Student: Which surface does this 83-residue minibinder cover on its target, the bifunctional FolC protein of Gammaproteobacteria? Here are the sequences.

Target: MPQQRWPALRASGLEVSENAIRDGIASAILPGRFQIVSESPRVIFDVAHNPHAAEYLTGRMKALPKNGRVLAVIGMLHDKDIAGTLAWLKSVVDDWYCAPLEGPRGATAEQLLEHLGNGKSFDSVAQAWDAAMADAKAEDTVLVCGSFHTVAHVMEVIDARRSGGK

Starting binder: DVDGDFDRDELKTREDVINNASDLLDFFKFLAKTTKNHREELMDFAQQGYDSLKASDLSVDDLYNESKKFARDFLERYNRAIQ

Here is the predicted structure of the unmutated complex.
């Protein structure tokens, strides 16, 4: 399928990756349920937001061949068990890209970082996503998780970047 | 399957179940918006399912099970719409 390069302002590798992710999203049967939407880097969407879901996600991550790092883009609602959820994911995540969720229920990036030994904070899910994708190498995995809203925001960012020429 | 989105031990009260369903409704409305020709149909389906759960007087166990069915029913309809 011939593709217009969209947007022209991004690095070529990021644009190619987001186009592949967009195609994966469009074909999804269970969106946000350990949804592998691209390779090189592998990108996984999972809406895990509680310790039970995080335990399951952790098991799925451990079953994958590990060639590089796992970079997690994460945002959570503050009324969830953040500590319990992150405790499971810490066993499989190498680098954290923490973002706030908007609204009165959203946790700040700092509230997430309080439970982590390392990590970066960002002003938005979009910025965390961009930073993770810019840092990711072909052998890495980018995991977008922590709430339905976090996954939806990344999907919106990818979709919005498609729409400008049509 | 949607079983990973639900934990009966964490969704202990009616409020817990309804709050989880509300979070799912937000996600489902977003998914509906990504479809080209089914946006209104899917948004209405999701809203009606949530409203039915919220209006019900079911026990917490039955409400929990109905909320799982709500999620399953939406995703089945969504998957049919994107085919």
């Amino acid at each position: 399928m011939p593709q217009q390069r969209w947007p022209a302002l991004r690095a070529s590798g990021l644009e190619v990756s987001e186009n592949a992710i967009r195609d994966g999203i469009a074909s999804a049967i269970l969106p946000g349920r350990f949804q592998i939407v691209s390779e090189s880097p592998r990108v996984i969407f999972d809406v895990a937001h509680n310790p039970h879901a995080a335990e399951y996600l952790t098991g799925r991550m451990k079953a994958l061949p590990k060639n590089g790092r796992v970079l997690a883009v994460i945002g959570m609602l503050h009324d969830k068990d953040i500590a319990g959820t992150l405790a499971w994911l810490k066993s499989v995540v190498d680098d954290w890209y923490c973002a706030p969720l908007e609204g009165p229920r959203g946790a700040t990036a700092e509230q997430l970082l309080e439970h982590l030994g390392n990590g970066k904070s960002f002003d938005s899910v979009a910025q965390a996503w961009d930073a993770a994708m810019a840092d990711a190498k072909a052998e890495d995995t980018v995991l977008v998780c922590g709430s339905f809203h976090t996954v939806a925001h990344v999907m919106e960012v990818i979709d919005a970047r498609r729409s400008g020429g049509k | 399957d949607v079983d990973g989105d639900f934990d009966r031990d964490e969704l202990k009260t009616r409020e817990d179940v309804i709050n989880n369903a509300s979070d799912l409704l937000d996600f489902f409305k977003f998914l509906a918006k990504t479809t080209k020709n089914h946006r209104e149909e899917l948004m209405d389906f999701a809203q009606q399912g949530y409203d039915s759960l919220k209006a019900s007087d079911l026990s917490v166990d039955d409400l929990y099970n109905e909320s799982k069915k709500f999620a399953r029913d939406f995703l089945e309809r969504y998957n049919r719409a994107i085919q």

Tutor: It covers a patch of helices and neighboring loops that mixes nonpolar, polar and charged side chains. All structures and outcomes here are computed predictions about the interface, not measurements. Each step edits the parent, meaning the best design so far, and is compared with it.

Student: Binder Asp23, in helix 1, forms salt bridges with target Lys80 and Arg105 and rests against Phe148. What comes of changing aspartate 23 to alanine?

Tutor: Predicted binding is far weaker, and the binder cannot be placed reliably. Losing the negative charge that pairs with two basic side chains is the likely cause.

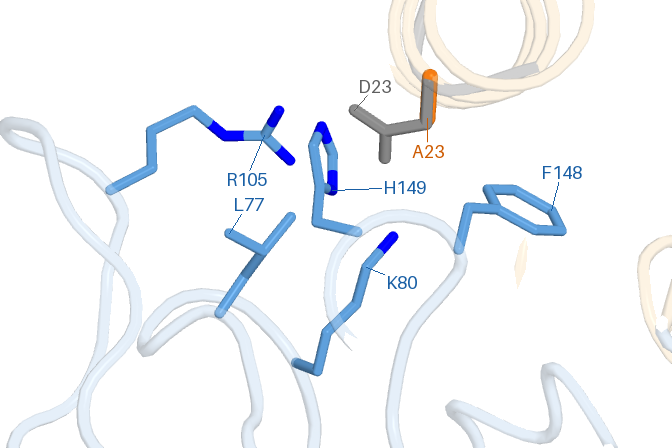
Aspartate 23 to alanine is overlaid on the parent's pose near target Lys80, Arg105 and Phe148, with the old side chain gray, the new one orange and target residues blue. Throughout, dashed lines are the polar contacts of just the one model drawn; the text counts only contacts that most of the models share.

Student: Binder Leu31 lies against target Pro31. What about leucine 31 to isoleucine?

Tutor: The calculation rates them about equally, so the parent stays. Ile31 only grazes the proline, the pose shifts, and binder Asn79 no longer rests on target Ile29. This contact seems to tolerate some loosening.

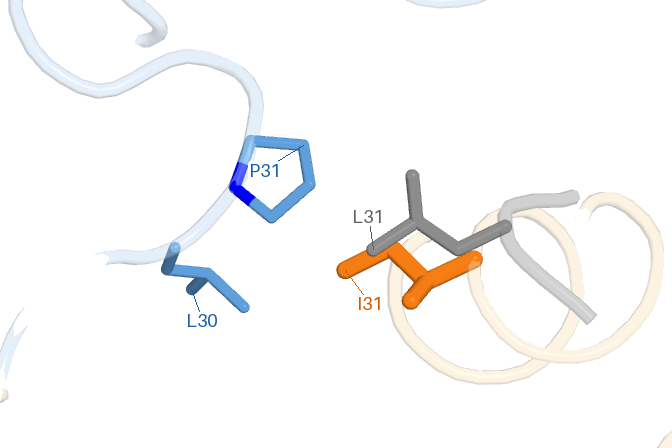
Leucine 31 to isoleucine is shown beside target Leu30 and Pro31.

Student: Binder Asp26 hydrogen-bonds to target His149. How does aspartate 26 to glutamine fare?

Tutor: Predicted binding hardly changes, and the edit is not kept. Gln26 makes only faint contact with the histidine, which suggests that the hydrogen bond contributes little in this parent.

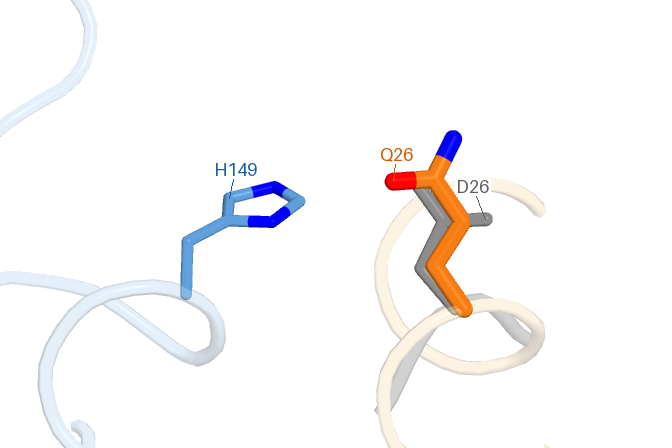
Aspartate 26 to glutamine is shown with target His149.

Student: Binder Phe27 sits against target Phe148 and Ala152. What does phenylalanine 27 to glutamate do?

Tutor: It comes out about level, so Phe27 stays. In a shifted pose, Glu27 still meets Phe148 and forms a salt bridge with target Arg33. Phe148 also gains contact with binder Phe30 and loses it with binder Asp23. The new charge pair may offset the loss of the ring.

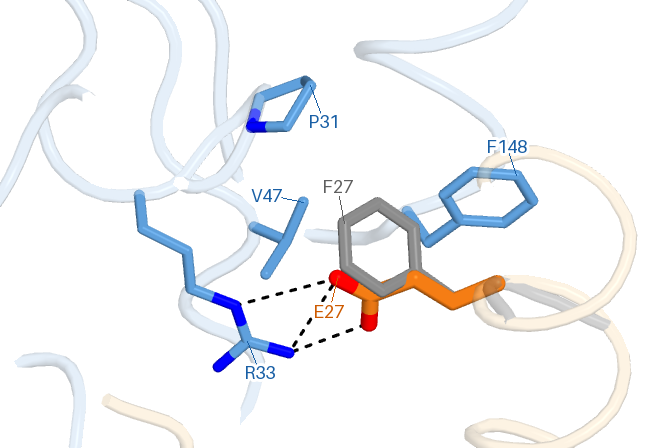
Phenylalanine 27 to glutamate is shown near target Pro31, Arg33, Val47 and Phe148, with the parent overlaid on the new pose.

Student: Back at the binder residue touching target Lys80, Arg105 and Phe148, what about aspartate 23 to tyrosine?

Tutor: The calculation disfavors it, and no dependable pose emerges. A bulky neutral ring presumably cannot replace the carboxylate's salt bridges.

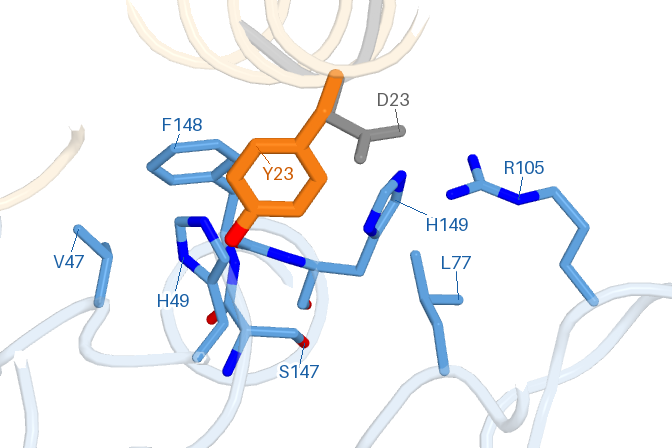
Aspartate 23 to tyrosine is overlaid on the parent's pose near target Arg105, Phe148 and His149.

Student: Binder Leu24 also leans on target Phe148. What follows from leucine 24 to methionine?

Tutor: Predicted binding is much the same, and the parent stands. Met24 keeps that contact, while binder Gly4 gains a backbone hydrogen bond to target Asn50 and binder Asp5 meets target His49. Either nonpolar side chain appears adequate, and the added contacts bring no clear advantage.

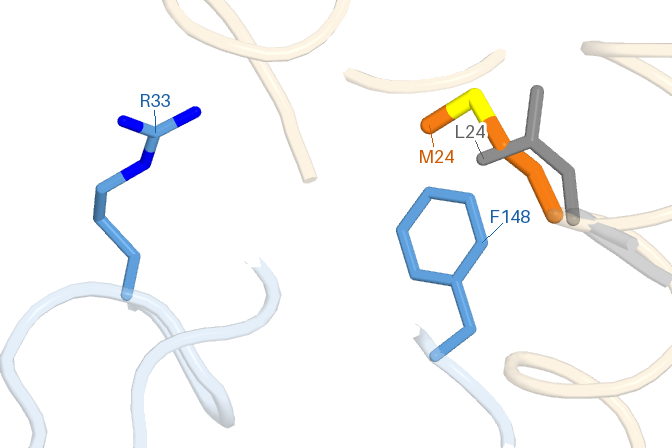
Leucine 24 to methionine is shown with target Arg33 and Phe148.

Student: And aspartate 23 to glutamine, where the binder pairs with target Lys80 and Arg105?

Tutor: Predicted binding is weaker, again without a trustworthy pose. Glutamine can hydrogen-bond but has no charge. With small, aromatic and polar replacements all disfavored, the negative charge is probably what matters.

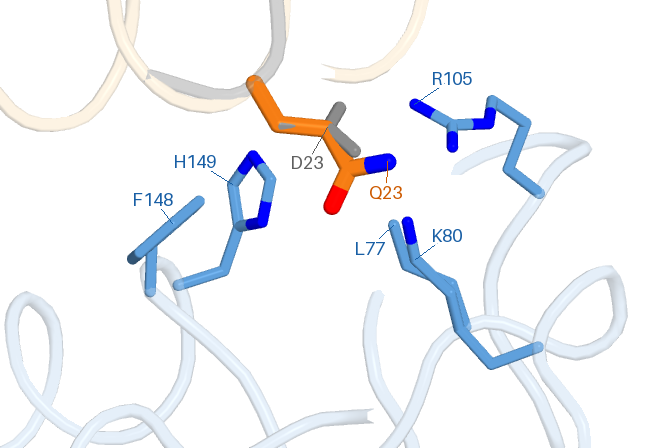
Aspartate 23 to glutamine is overlaid on the parent's pose near target Lys80, Arg105 and Phe148.

Student: Binder Phe30 covers target Ala152, Met155 and Glu156. How does phenylalanine 30 to tyrosine compare?

Tutor: The calculation has no real preference, so the parent is retained. Tyr30 touches Ala152 and Glu156 but loses Met155, and its hydroxyl apparently adds little.

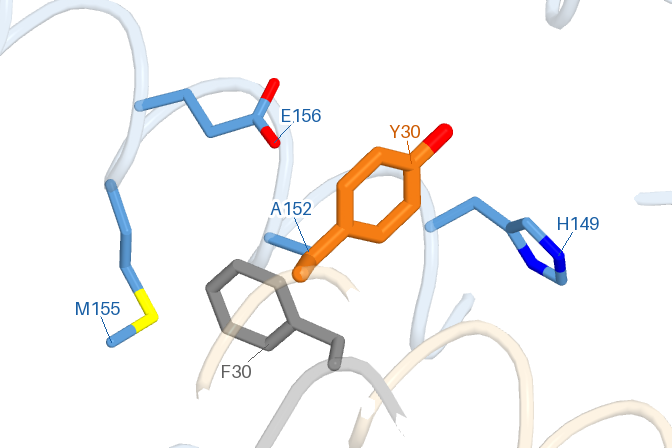
Phenylalanine 30 to tyrosine is shown against target Ala152, Met155 and Glu156.

Student: Phe6, in a binder loop, just brushes target His52. What about phenylalanine 6 to tyrosine?

Tutor: This step is disfavored by the calculation, and the pose becomes uncertain. So slight a contact does not explain the result.

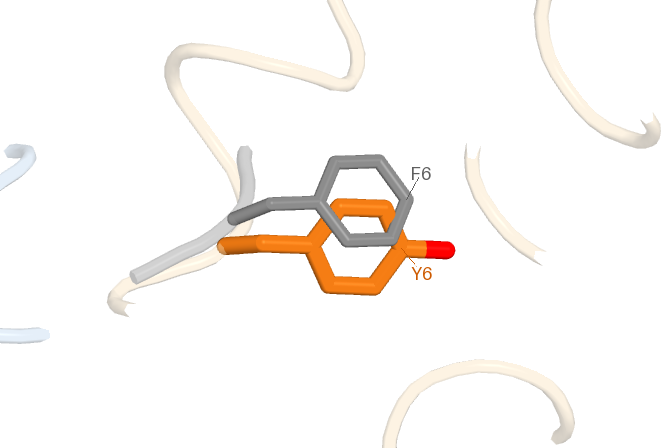
Phenylalanine 6 to tyrosine is overlaid on the parent's pose, with no target residue near enough to draw.

Student: Returning to the binder ring over target Ala152, Met155 and Glu156, what does phenylalanine 30 to serine do?

Tutor: Predicted binding is stronger, and this becomes the parent. Ser30 still touches Ala152 and Glu156, and now hydrogen-bonds to the glutamate. Binder Phe27 gains contact with target Val151 and Met155, as does binder Leu75 with target Pro31. A small polar residue may let the helix settle so that its neighbors fit more closely.

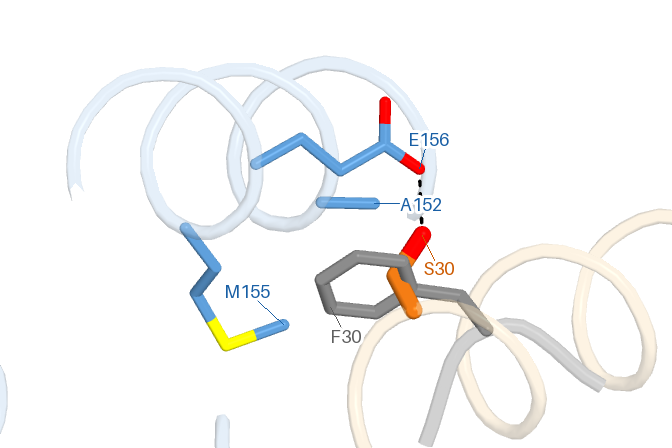
Phenylalanine 30 to serine is shown against target Ala152, Met155 and Glu156.

Student: In this parent, binder Glu10 forms a salt bridge with target Lys80. How does glutamate 10 to asparagine fare?

Tutor: It weakens predicted binding and is dropped. The pose moves, and Asn10 scarcely reaches target Asn50. The shorter, neutral side chain probably gives up an anchor for the loop.

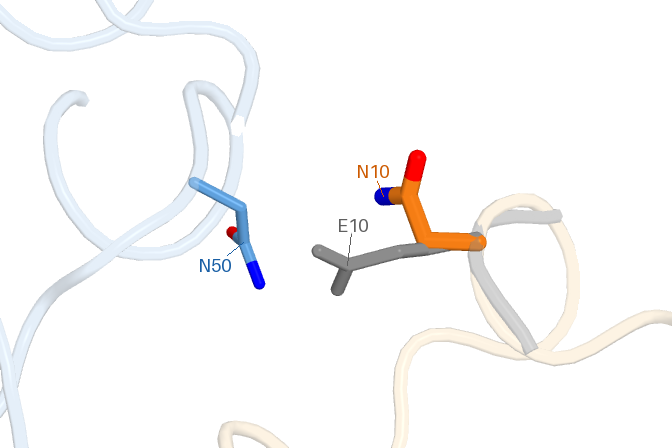
Glutamate 10 to asparagine is shown near target Asn50, with the parent overlaid on the new pose.

Student: Binder Asp5 has a salt bridge to target Arg33 and touches Phe148. What about aspartate 5 to tyrosine?

Tutor: The calculation strongly favors it, making it the new parent. Tyr5 lies against target Leu30, Arg33 and Phe148 and hydrogen-bonds to the backbone of Pro31. Hydrogen bonds also appear from the binder's Gly4 backbone, Asp7 and Asp23 to target Arg33, Asn50 and His149, respectively. Binder Asp26 loses its bond to His149, and binder Tyr78 leaves Pro31. Tyrosine plausibly suits this spot by covering nonpolar surface while satisfying a polar backbone group.

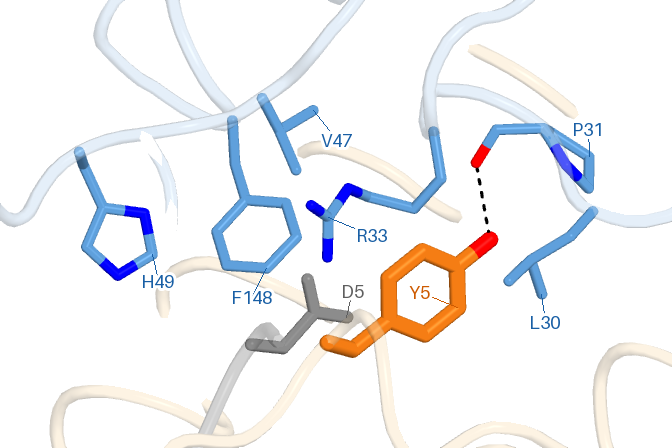
Aspartate 5 to tyrosine is shown among target Leu30, Pro31, Arg33 and Phe148.

Student: Binder Thr34 makes only glancing contact with target Asp159 and Arg162. What happens with threonine 34 to arginine?

Tutor: Predicted binding strengthens, and the edit is carried forward. Arg34 lies along target Met155 and Asp159, forming a salt bridge with the latter. Binder Asn19 meets target Arg105, and binder Asp26 regains its bond to target His149. The added reach and charge pairing seem to outweigh repulsion from nearby Arg162.

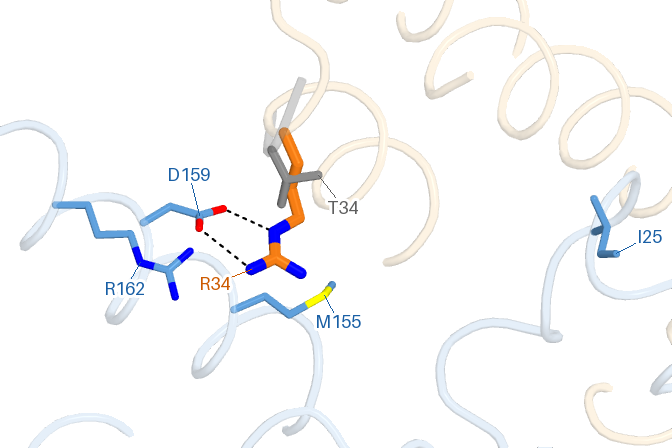
Threonine 34 to arginine is shown with target Met155, Asp159 and Arg162.

Student: With that binder arginine resting on target Met155 and paired with Asp159, what does arginine 34 to histidine do?

Tutor: Predicted binding is far weaker, so arginine stays. His34 touches target Ile25, Met155 and Asp159 and hydrogen-bonds to the Met155 backbone, but the salt bridge is gone, and binder Phe27 loses target Ala152. Histidine is shorter and mostly neutral, so its contacts probably cannot replace the charge pair.

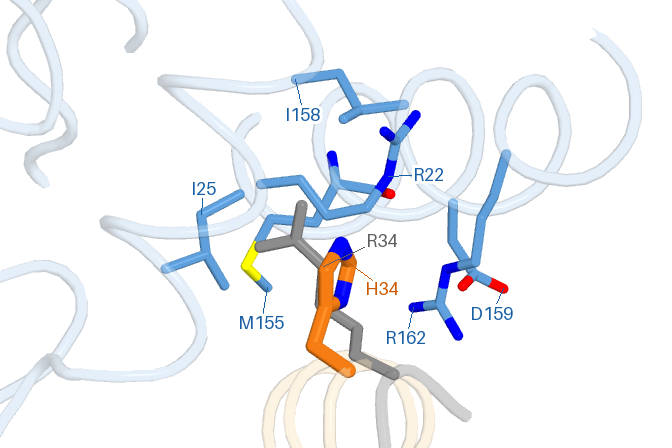
Arginine 34 to histidine is shown with target Ile25, Met155, Asp159 and Arg162.

Student: Binder Asp7 hydrogen-bonds to target Asn50 and His52. How about aspartate 7 to histidine?

Tutor: It is heavily disfavored by the calculation. His7 rests against target Asn50 and Ala53 with neither hydrogen bond. The binder also loses Asn19's contact with target Arg105, Asp23's bond to target His149 and Phe27's contact with target Ala152. The compact carboxylate may hold the loop in a way that supports the wider interface.

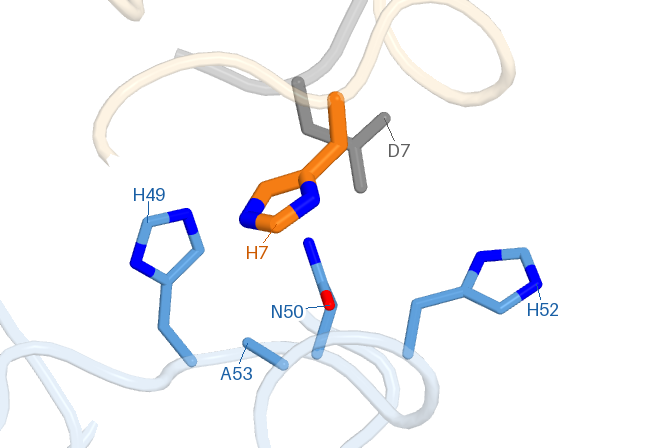
Aspartate 7 to histidine is shown near target His49, Asn50, His52 and Ala53.

Student: Binder Asp9 only skims target His52. What comes of aspartate 9 to glutamate?

Tutor: Predicted binding is essentially unchanged, and the parent stays. Glu9 has no consistent target contact, so the position is probably peripheral.

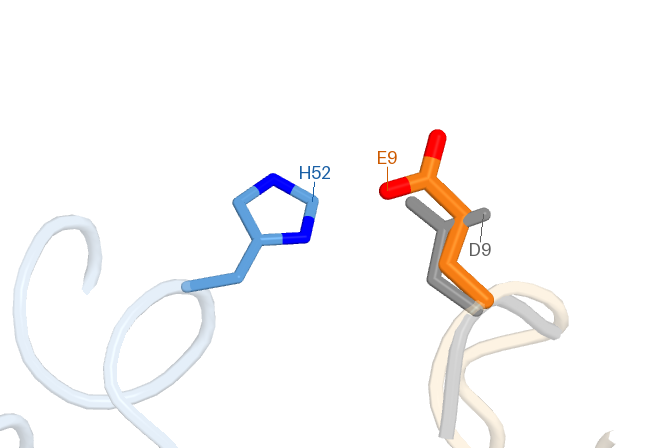
Aspartate 9 to glutamate is shown with target His52.

Student: Which design ranks highest overall?

Tutor: The one combining phenylalanine 30 to serine, aspartate 5 to tyrosine and threonine 34 to arginine. Its predicted binding is far stronger than the starting design's, and its interface is modelled with confidence.

Final binder: DVDGYFDRDELKTREDVINNASDLLDFFKSLAKRTKNHREELMDFAQQGYDSLKASDLSVDDLYNESKKFARDFLERYNRAIQ

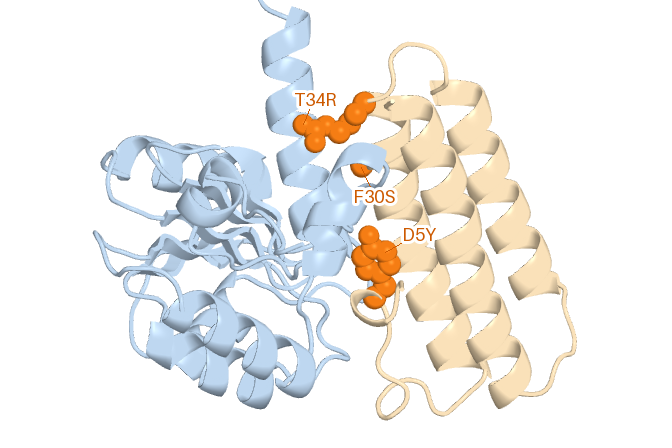
The whole final complex is shown with the target pale blue, the binder pale orange and side chains that differ from the start as orange spheres.

Student: So what does this target want from a binder?

Tutor: In the binder's loop, the predictions favor tyrosine at position 5, against target Leu30 and Phe148 and bonded to the Pro31 backbone. They also favor aspartate at 7, bonded to target Asn50 and His52, and keeping binder Phe6 and Glu10.

Along helix 1, they favor aspartate at 23 facing target Arg105, a small polar serine at 30 beside target Glu156, and a long, positive arginine at 34 reaching target Asp159. Between these, binder Leu24, Phe27 and Leu31 cover nonpolar target residues including Pro31, Phe148 and Met155, though each tolerates the one replacement tried in the starting design.

The predictions argue against neutral residues at binder position 23, histidine at 7 or 34, asparagine at 10 and tyrosine at 6, and they prefer serine to either ring tried at 30.